Student: Which surface of the target does the binder cover?

Tutor: A patch of helices and adjoining loops on a hydrolase from Lentisphaerae bacterium ADurb.Bin242, with both greasy and acidic side chains. The binder, a 90-residue minibinder, meets it through its second and third helices. Structures and binding outcomes alike are predictions, with no measured affinities behind them.

Student: The target sequence is MIIAVDFDNTIARTTFPEIHDEIAGAVAALSRFQNAGHTVILWTCREGKCLDEAILWLAGRGFTPDCVNCNSEKQIAEWGTDPRKIGADVYIDDRNALCEINWKRIEEFVNRKAVVSNE

The starting binder is SRLRRVVREGLESLEEEEVREAVRNIGRMSAGSERREKALRGFYTVLLRRKLRERGESEEEIEELVEEAAEILAEEIAERIERGEIPANN

Modelled complex:
């Protein structure tokens, strides 16, 4: 599956542009998604220096997204186009309606969805 | 060679213990050599942007230089992996 994830107040608690603490379990869950064969797209409003700082912060914690603010090459090839919207099977963002960020529950959801999709 | 020299000098100035720690963490990713190499290219590109900003380059100049240097950077990283200068956990 393809998973699109925001950074600010989704992976890390932030006061933009300052990065504070990791939201409990975020980096480990994202790493497990990659190890399970999922594509993880970082989809963030951060640009330039602020984006680079988030990428360095993640790399220092052992995680590097597969794509940043862009569709995966595989998905572009399948669609024959690169639309402005980031296409994913799951969107993880603290601003999603009816959503609270809890990485244990998010991982359980992704794992259930992956099993159903393989059917 | 002039662009290649700029890239090589930028990479050599990034050889600090903290950078090596992050590179080791990326090298331990189990997603295979393709994902690891892409991650390393992205990491070093971001570090190069940081260095250019420290030198006072504008964001537009940085993006143009990084774009022009992308293939050279990829070649330099691949050579460093082959020589064992960047850890490659197998």
């Amino acid at each position: 599956m393809i998973i699109a994830v925001d950074f600010d107040n989704t992976i890390a608690r932030t006061t933009f542009p300052e990065i504070h603490d990791e939201i409990a379990g975020a980096v480990a869950a994202l790493s497990r998604f990659q190890n399970a064969g999922h594509t993880v797209i970082l989809w963030t409003c951060r640009e330039g220096k602020c984006l680079d700082e988030a990428i360095l912060w993640l790399a220092g914690r052992g995680f590097t997204p597969d794509c940043v603010n862009c569709n995966s090459e595989k998905q572009i090839a399948e669609w024959g186009t690169d639309p402005r919207k980031i296409g994913a099977d799951v969107y993880i963002d603290d601003r999603n309606a009816l959503c609270e960020i809890n990485w244990k529950r998010i991982e359980e959801f992704v794992n259930r969805k992956a099993v159903v999709s393989n059917e | 060679s002039r662009l290649r020299r700029v890239v090589r000098e930028g990479l050599e100035s990034l050889e600090e213990e903290e950078v090596r720690e992050a590179v080791r963490n990326i090298g331990r990713m189990s997603a295979g050599s393709e994902r690891r190499e892409k991650a390393l290219r992205g990491f070093y590109t971001v570090l190069l942007r940081r260095k250019l900003r420290e030198r006072g380059e504008s964001e537009e100049e940085i993006e143009e230089l990084v774009e022009e240097a992308a293939e050279i950077l990829a070649e330099e990283i691949a050579e460093r992996i082959e020589r064992g200068e960047i850890p490659a956990n197998n």

Mutated residues are always the binder's, and the partners they touch are the target's. What happens with Arg49 to Gln and Glu59 to Lys? Arg49 forms a salt bridge with Asp52, while Glu59 has no steady partner.

Tutor: Predicted affinity is lower. Gln49 only grazes Asp52, and Leu47 loses the target's Leu56. Although binder Arg50 gains a bridge to Glu53, removing the charge opposite Asp52 may be costly.

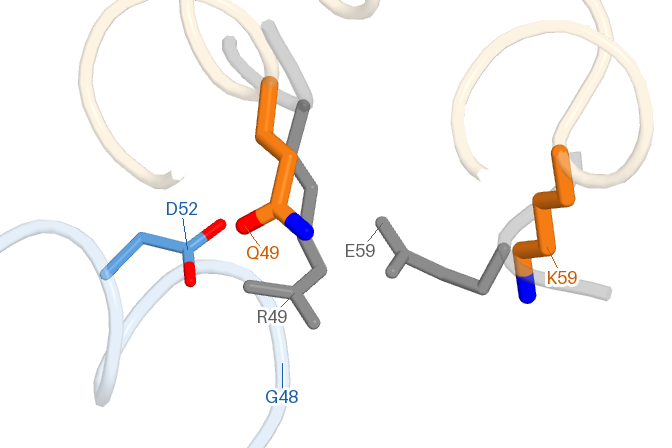
Arg49 to Gln and Glu59 to Lys near Gly48 and Asp52, with old side chains gray, new ones orange and target residues blue. Each close-up shows one of several predicted models, with close polar atoms joined by dashes; the text goes by what most predictions agree on, which may be fewer bonds.

Student: And Met29 to Gln with Val46 to Thr? Met29 brushes Gly62; Val46 rests on Asp52, Ile55 and Leu56.

Tutor: The pair is predicted to be roughly neutral. Gln29 hydrogen-bonds to Ser31 and leans on Gly62, and Thr46 keeps valine's partners. Arg50 bridges to Glu53, but the bonds from Arg49 to Asp52 and Arg35 to His38 disappear, so gains and losses may cancel.

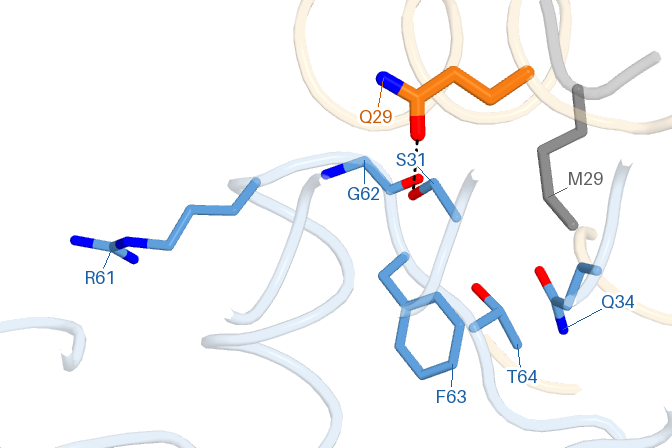
Met29 to Gln beside Ser31 and Gly62.

Student: What about Asn25 to Thr and Ala39 to Arg? Asn25 hydrogen-bonds to Gly60's backbone, and Ala39 sits against Thr64.

Tutor: They are predicted to diminish binding, and no reliable pose emerges. Threonine may fall short of Gly60, or arginine may crowd Thr64.

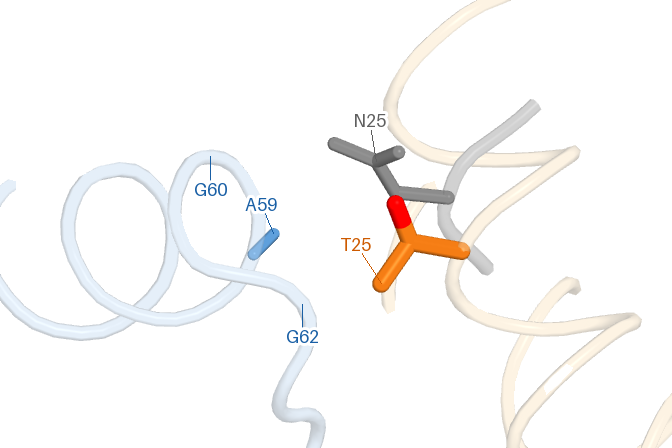
Asn25 to Thr near Gly60 and Gly62.

Student: How about Met29 to Phe and Arg49 to Pro, changing the residues beside Gly62 and Asp52?

Tutor: This candidate is far less likely to bind, by the model, and its placement is uncertain. Proline probably disrupts the third helix, besides removing a salt bridge.

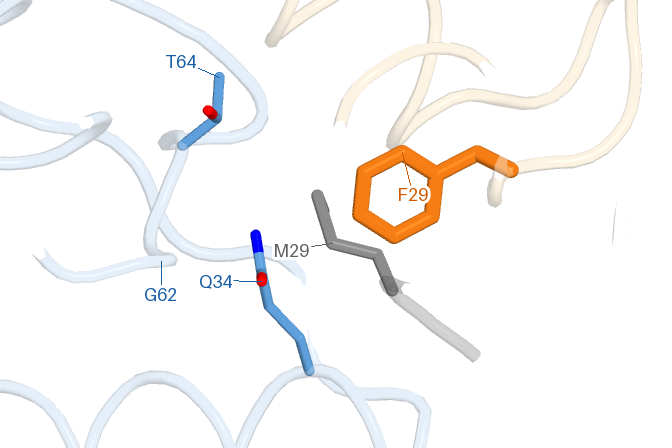
Met29 to Phe near Gln34 and Gly62, overlaid on the earlier pose.

Student: What of Met29 to Gln with Ser30 to Tyr? The old residues just skim Gly62 and Asn35, respectively.

Tutor: These are predicted to boost binding, and the candidate becomes the running best. Gln29 rests on Gly62, while Tyr30 lies against Gln34 and Thr64, hydrogen-bonding to the former and to the latter's backbone. Leu47 slips from Leu56. Tyrosine plausibly helps by spanning a gap that serine cannot, though its effect isn't isolated.

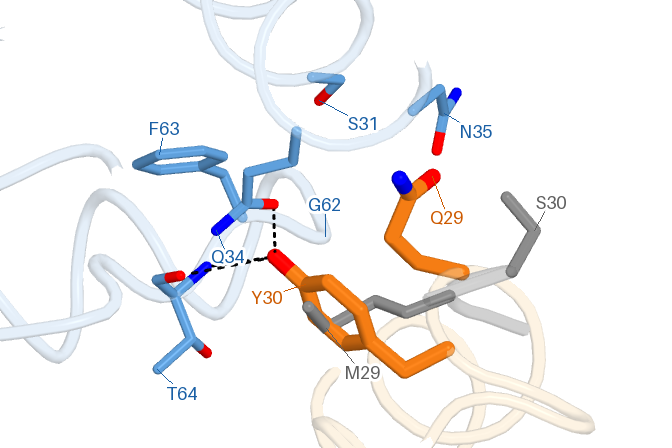
Met29 to Gln and Ser30 to Tyr among Gln34, Gly62 and Thr64.

Student: From there, what do Glu18 to Asp, Gln29 to Glu and Tyr30 to His do? Glu18 has no steady partner; the others hold those new contacts.

Tutor: They are predicted to destabilize the complex severely, leaving no dependable pose. Histidine may lack tyrosine's reach, and glutamate adds a charge beside Gly62.

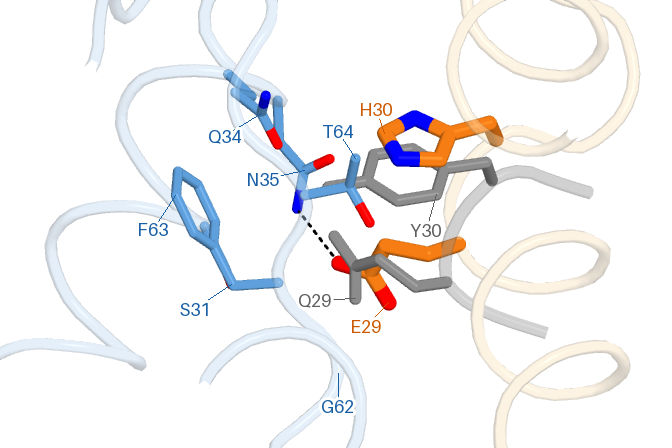
Tyr30 to His and Gln29 to Glu near Gln34, Gly62 and Thr64.

Student: Suppose Gln29 to Glu, at Gly62, comes with Arg35 to Gln? Arg35 lies against Gln34, bonds to the backbones of Gln34 and His38, and pairs with Asp66.

Tutor: Predicted affinity is much lower, with no convincing placement. Glutamine is shorter than arginine and uncharged, so it probably cannot sustain that network.

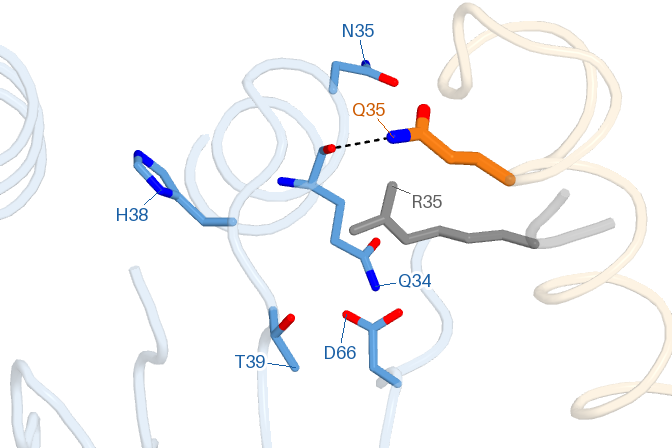
Arg35 to Gln near Gln34, His38 and Asp66.

Student: And Asn25 to Glu with Val46 to Ile? Asn25 bonds to Gly60, and Val46 touches Asp52, Ile55 and Leu56.

Tutor: The combination is predicted to be deleterious. Ile46 keeps the same partners, but Glu25 merely brushes Gly62. A carboxylate cannot donate a hydrogen bond as asparagine's amide can, which may explain the loss.

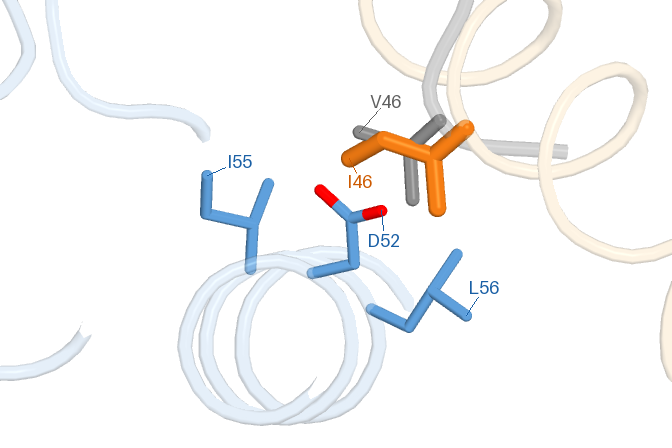
Val46 to Ile against Asp52, Ile55 and Leu56.

Student: What about Tyr30 to Thr, Ala39 to Tyr and Arg53 to Trp? Tyr30 spans Gln34 and Thr64, Ala39 touches Thr64, and Arg53 lies along Lys49 and pairs with Asp52.

Tutor: They are predicted to diminish binding sharply. Tyr39 hydrogen-bonds to Asp66 and Trp53 to Asp52, but Thr30 holds nothing steadily and Arg35 loses Gln34. The new contacts apparently cannot replace the old ones.

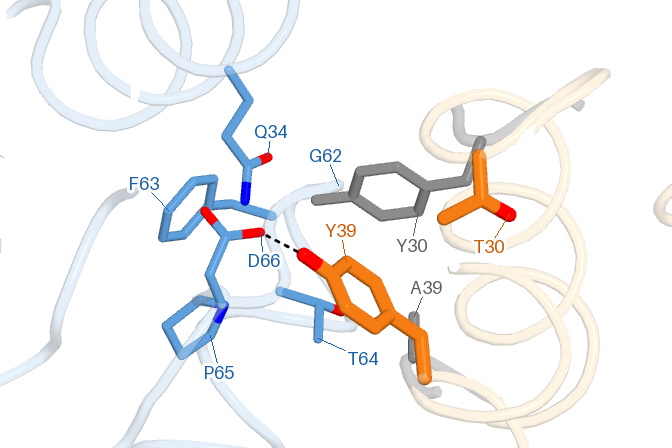
Ala39 to Tyr and Tyr30 to Thr around Gln34, Thr64 and Asp66.

Student: How do Phe43 to Trp and Leu47 to Phe fare? Phe43 covers Leu56 and Ala59, while Leu47 grazes Leu56.

Tutor: Predicted affinity falls steeply. Both larger residues keep the same partners, so the contacts don't explain it; the extra bulk may fit poorly.

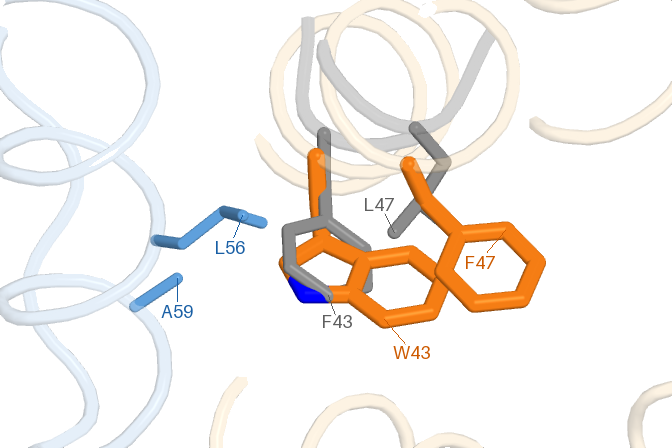
Phe43 to Trp and Leu47 to Phe by Leu56 and Ala59.

Student: And Tyr30 to Thr, Arg35 to Tyr and Glu59 to Ser? Tyr30 and Arg35 both grip Gln34, and Glu59 skims Gly48.

Tutor: The model makes binding far less likely and finds no trustworthy pose. Replacing both of Gln34's partners probably undoes that end of the interface.

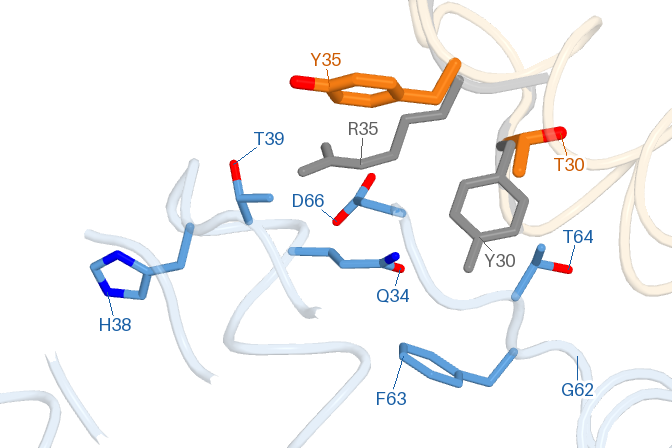
Arg35 to Tyr and Tyr30 to Thr near Gln34 and Asp66, overlaid on the earlier pose.

Student: What if Arg35 to Tyr comes with Asn25 to Asp? The old residues bond to Gln34, His38 and Asp66, and to Gly60, respectively.

Tutor: That is predicted to be strongly deleterious, with the pose unresolved. Tyrosine cannot form the salt bridge, and aspartate lacks asparagine's donor group; either could matter.

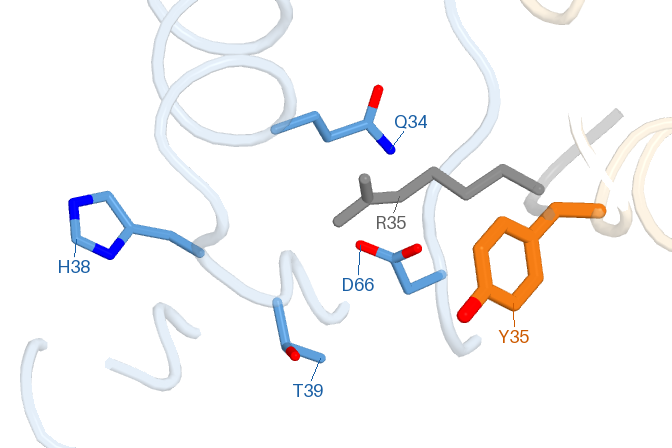
Arg35 to Tyr near His38 and Asp66, overlaid on the earlier pose.

Student: How about Ile26 to Gln and Tyr30 to Phe? Ile26 rests on Ala59, and Tyr30 bonds to Gln34 and Thr64.

Tutor: They are predicted to destabilize the complex greatly. Gln26 bonds to Thr64, but Phe30 only brushes Gln34 and Asn35, and Gln29 leaves Gly62. Tyrosine's hydroxyl seems important, though losing the greasy isoleucine could also hurt.

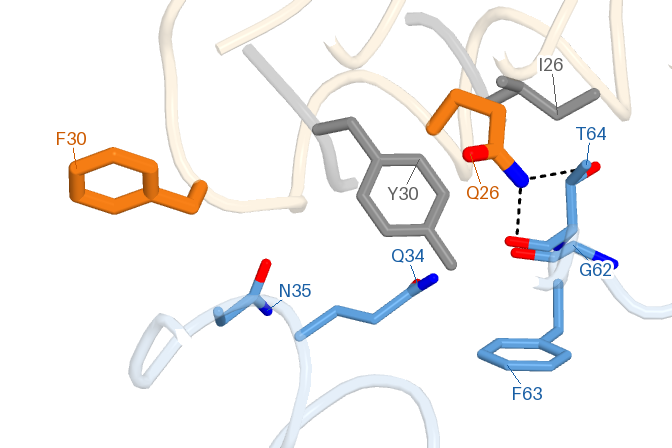
Tyr30 to Phe and Ile26 to Gln near Gln34 and Thr64, with the old binder overlaid on the new pose.

Student: What about Gly27 to Asn with Val46 to Thr? Gly27 has no steady partner; Val46 meets Asp52, Ile55 and Leu56.

Tutor: Predicted affinity is higher, making this the running best. Asn27 finds no steady partner and Thr46 keeps valine's, while Leu47 regains Leu56 and Arg50 bridges to Glu53. Threonine may suit this partly polar spot, but it also appears in the neutral candidate, so the credit is uncertain.

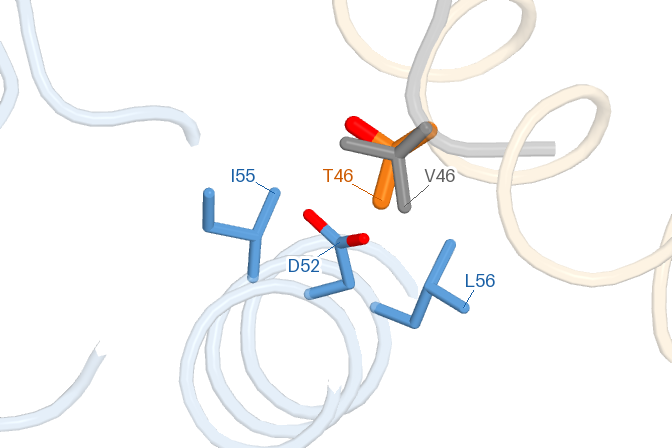
Val46 to Thr against Asp52, Ile55 and Leu56.

Student: And Gly10 to Ala, Glu15 to Asp and Ile77 to Val? None steadily touches the target.

Tutor: The trio is predicted to be beneficial and joins the running best. The new residues make no steady contacts either, so the interface offers no explanation. Alanine favors helices more than glycine does and may steady the first one.

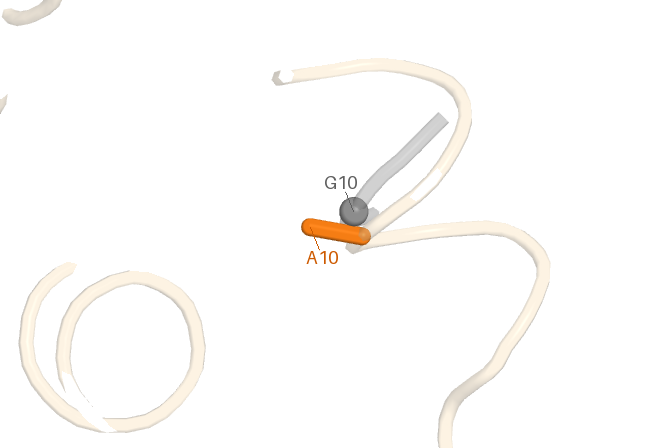
Gly10 to Ala, with no target residue close enough to draw.

Student: What of Gln29 to Val and Thr46 to Tyr? Gln29 now bonds to Asn35 and Ser31's backbone and touches Gly62; Thr46 sits on Asp52, Ile55 and Leu56.

Tutor: They are predicted to diminish binding greatly, and no clear pose forms. Valine's side chain cannot make those bonds, and tyrosine may be too large for threonine's place.

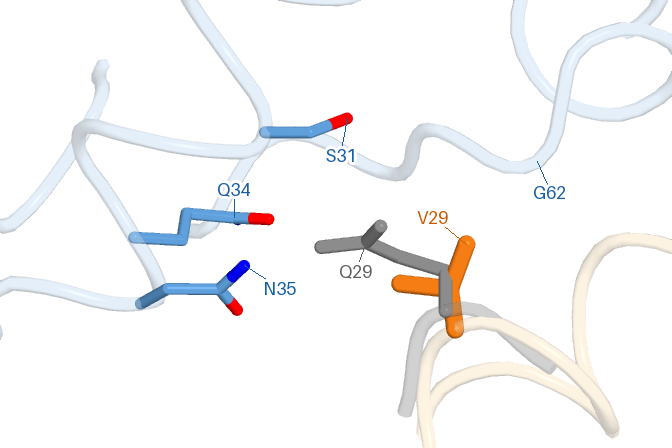
Gln29 to Val near Ser31 and Asn35, overlaid on the earlier pose.

Student: And Gln29 to Glu, Thr46 to Ile and Glu76 to Ile? The first two hold those same contacts; Glu76 has no steady ones.

Tutor: Predicted affinity drops a long way. Ile46 keeps its partners, but Glu29 retains only Gly62, and Arg49 leaves Asp52. Losing the amide's hydrogen bonds is a likely contributor.

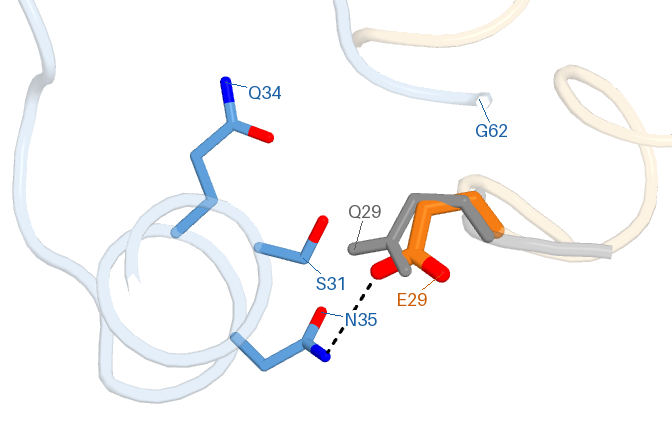
Gln29 to Glu near Ser31, Asn35 and Gly62.

Student: How about Arg28 to Lys, Gln29 to Glu and Tyr30 to His? Arg28 has no steady partner, while its neighbors bond to Ser31, Asn35, Gln34 and Thr64.

Tutor: This candidate is much less likely to bind, by the model. Glu29 and His30 make only glancing contacts, and Lys28 no steady ones, suggesting that the lost hydrogen bonds matter.

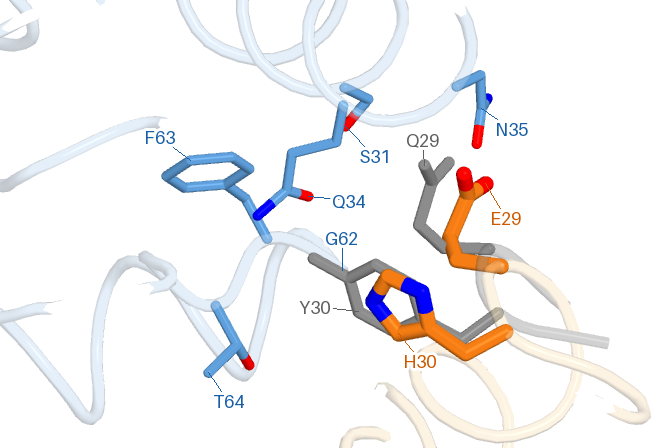
Gln29 to Glu and Tyr30 to His near Ser31, Gln34 and Asn35.

Student: And Ala22 to Phe, Tyr30 to Leu and Arg35 to Gln? Ala22 skims Ala59 and Gly60, while the other two grip Gln34 and the nearby loops.

Tutor: These are predicted to be highly deleterious, with no credible pose. Two polar anchors go at once, and phenylalanine may add crowding.

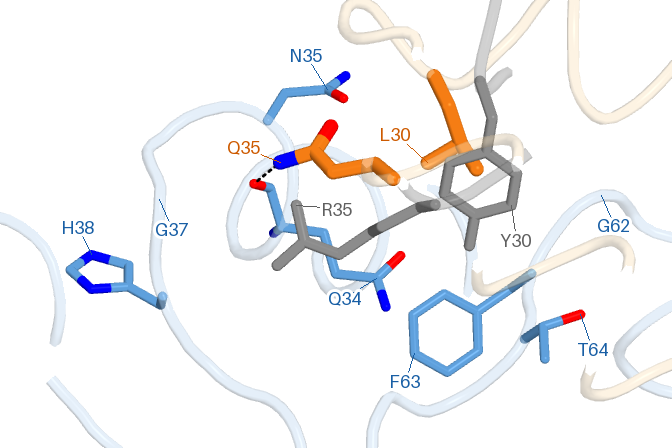
Arg35 to Gln and Tyr30 to Leu near Gln34, His38 and Thr64.

Student: Which design is best overall?

Tutor: The one carrying Gly10 to Ala, Glu15 to Asp, Gly27 to Asn, Met29 to Gln, Ser30 to Tyr, Val46 to Thr and Ile77 to Val. Its predicted affinity is far higher than the starting binder's, and its interface is modelled with confidence.

Its sequence is SRLRRVVREALESLDEEEVREAVRNINRQYAGSERREKALRGFYTTLLRRKLRERGESEEEIEELVEEAAEILAEEVAERIERGEIPANN

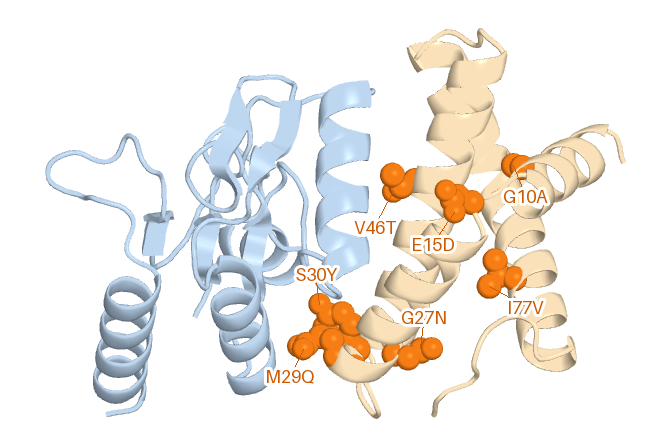
The final complex, with the target pale blue, the binder pale orange and changed side chains as orange spheres.

Student: So what does this target want from a binder?

Tutor: On the second helix, the predictions favor hydrogen-bonding side chains: Asn25 for the target's Gly60, Gln29 for Ser31 and Asn35, and Tyr30 for Gln34 and Thr64. On the third, they favor Arg35 reaching Gln34, His38 and Asp66, with Lys38 bonding to Asp66's backbone and a small Ala39 against Thr64. Phe43, a compact Thr46 and Leu47 cover the target's greasy Leu56, while Arg49 and Arg53 face its acidic Asp52.

They disfavor acids at binder positions 25 and 29, replacing Tyr30 or those arginines, extra bulk around the target's Leu56, and proline in the third helix. Since every candidate combines mutations, each single preference remains an inference.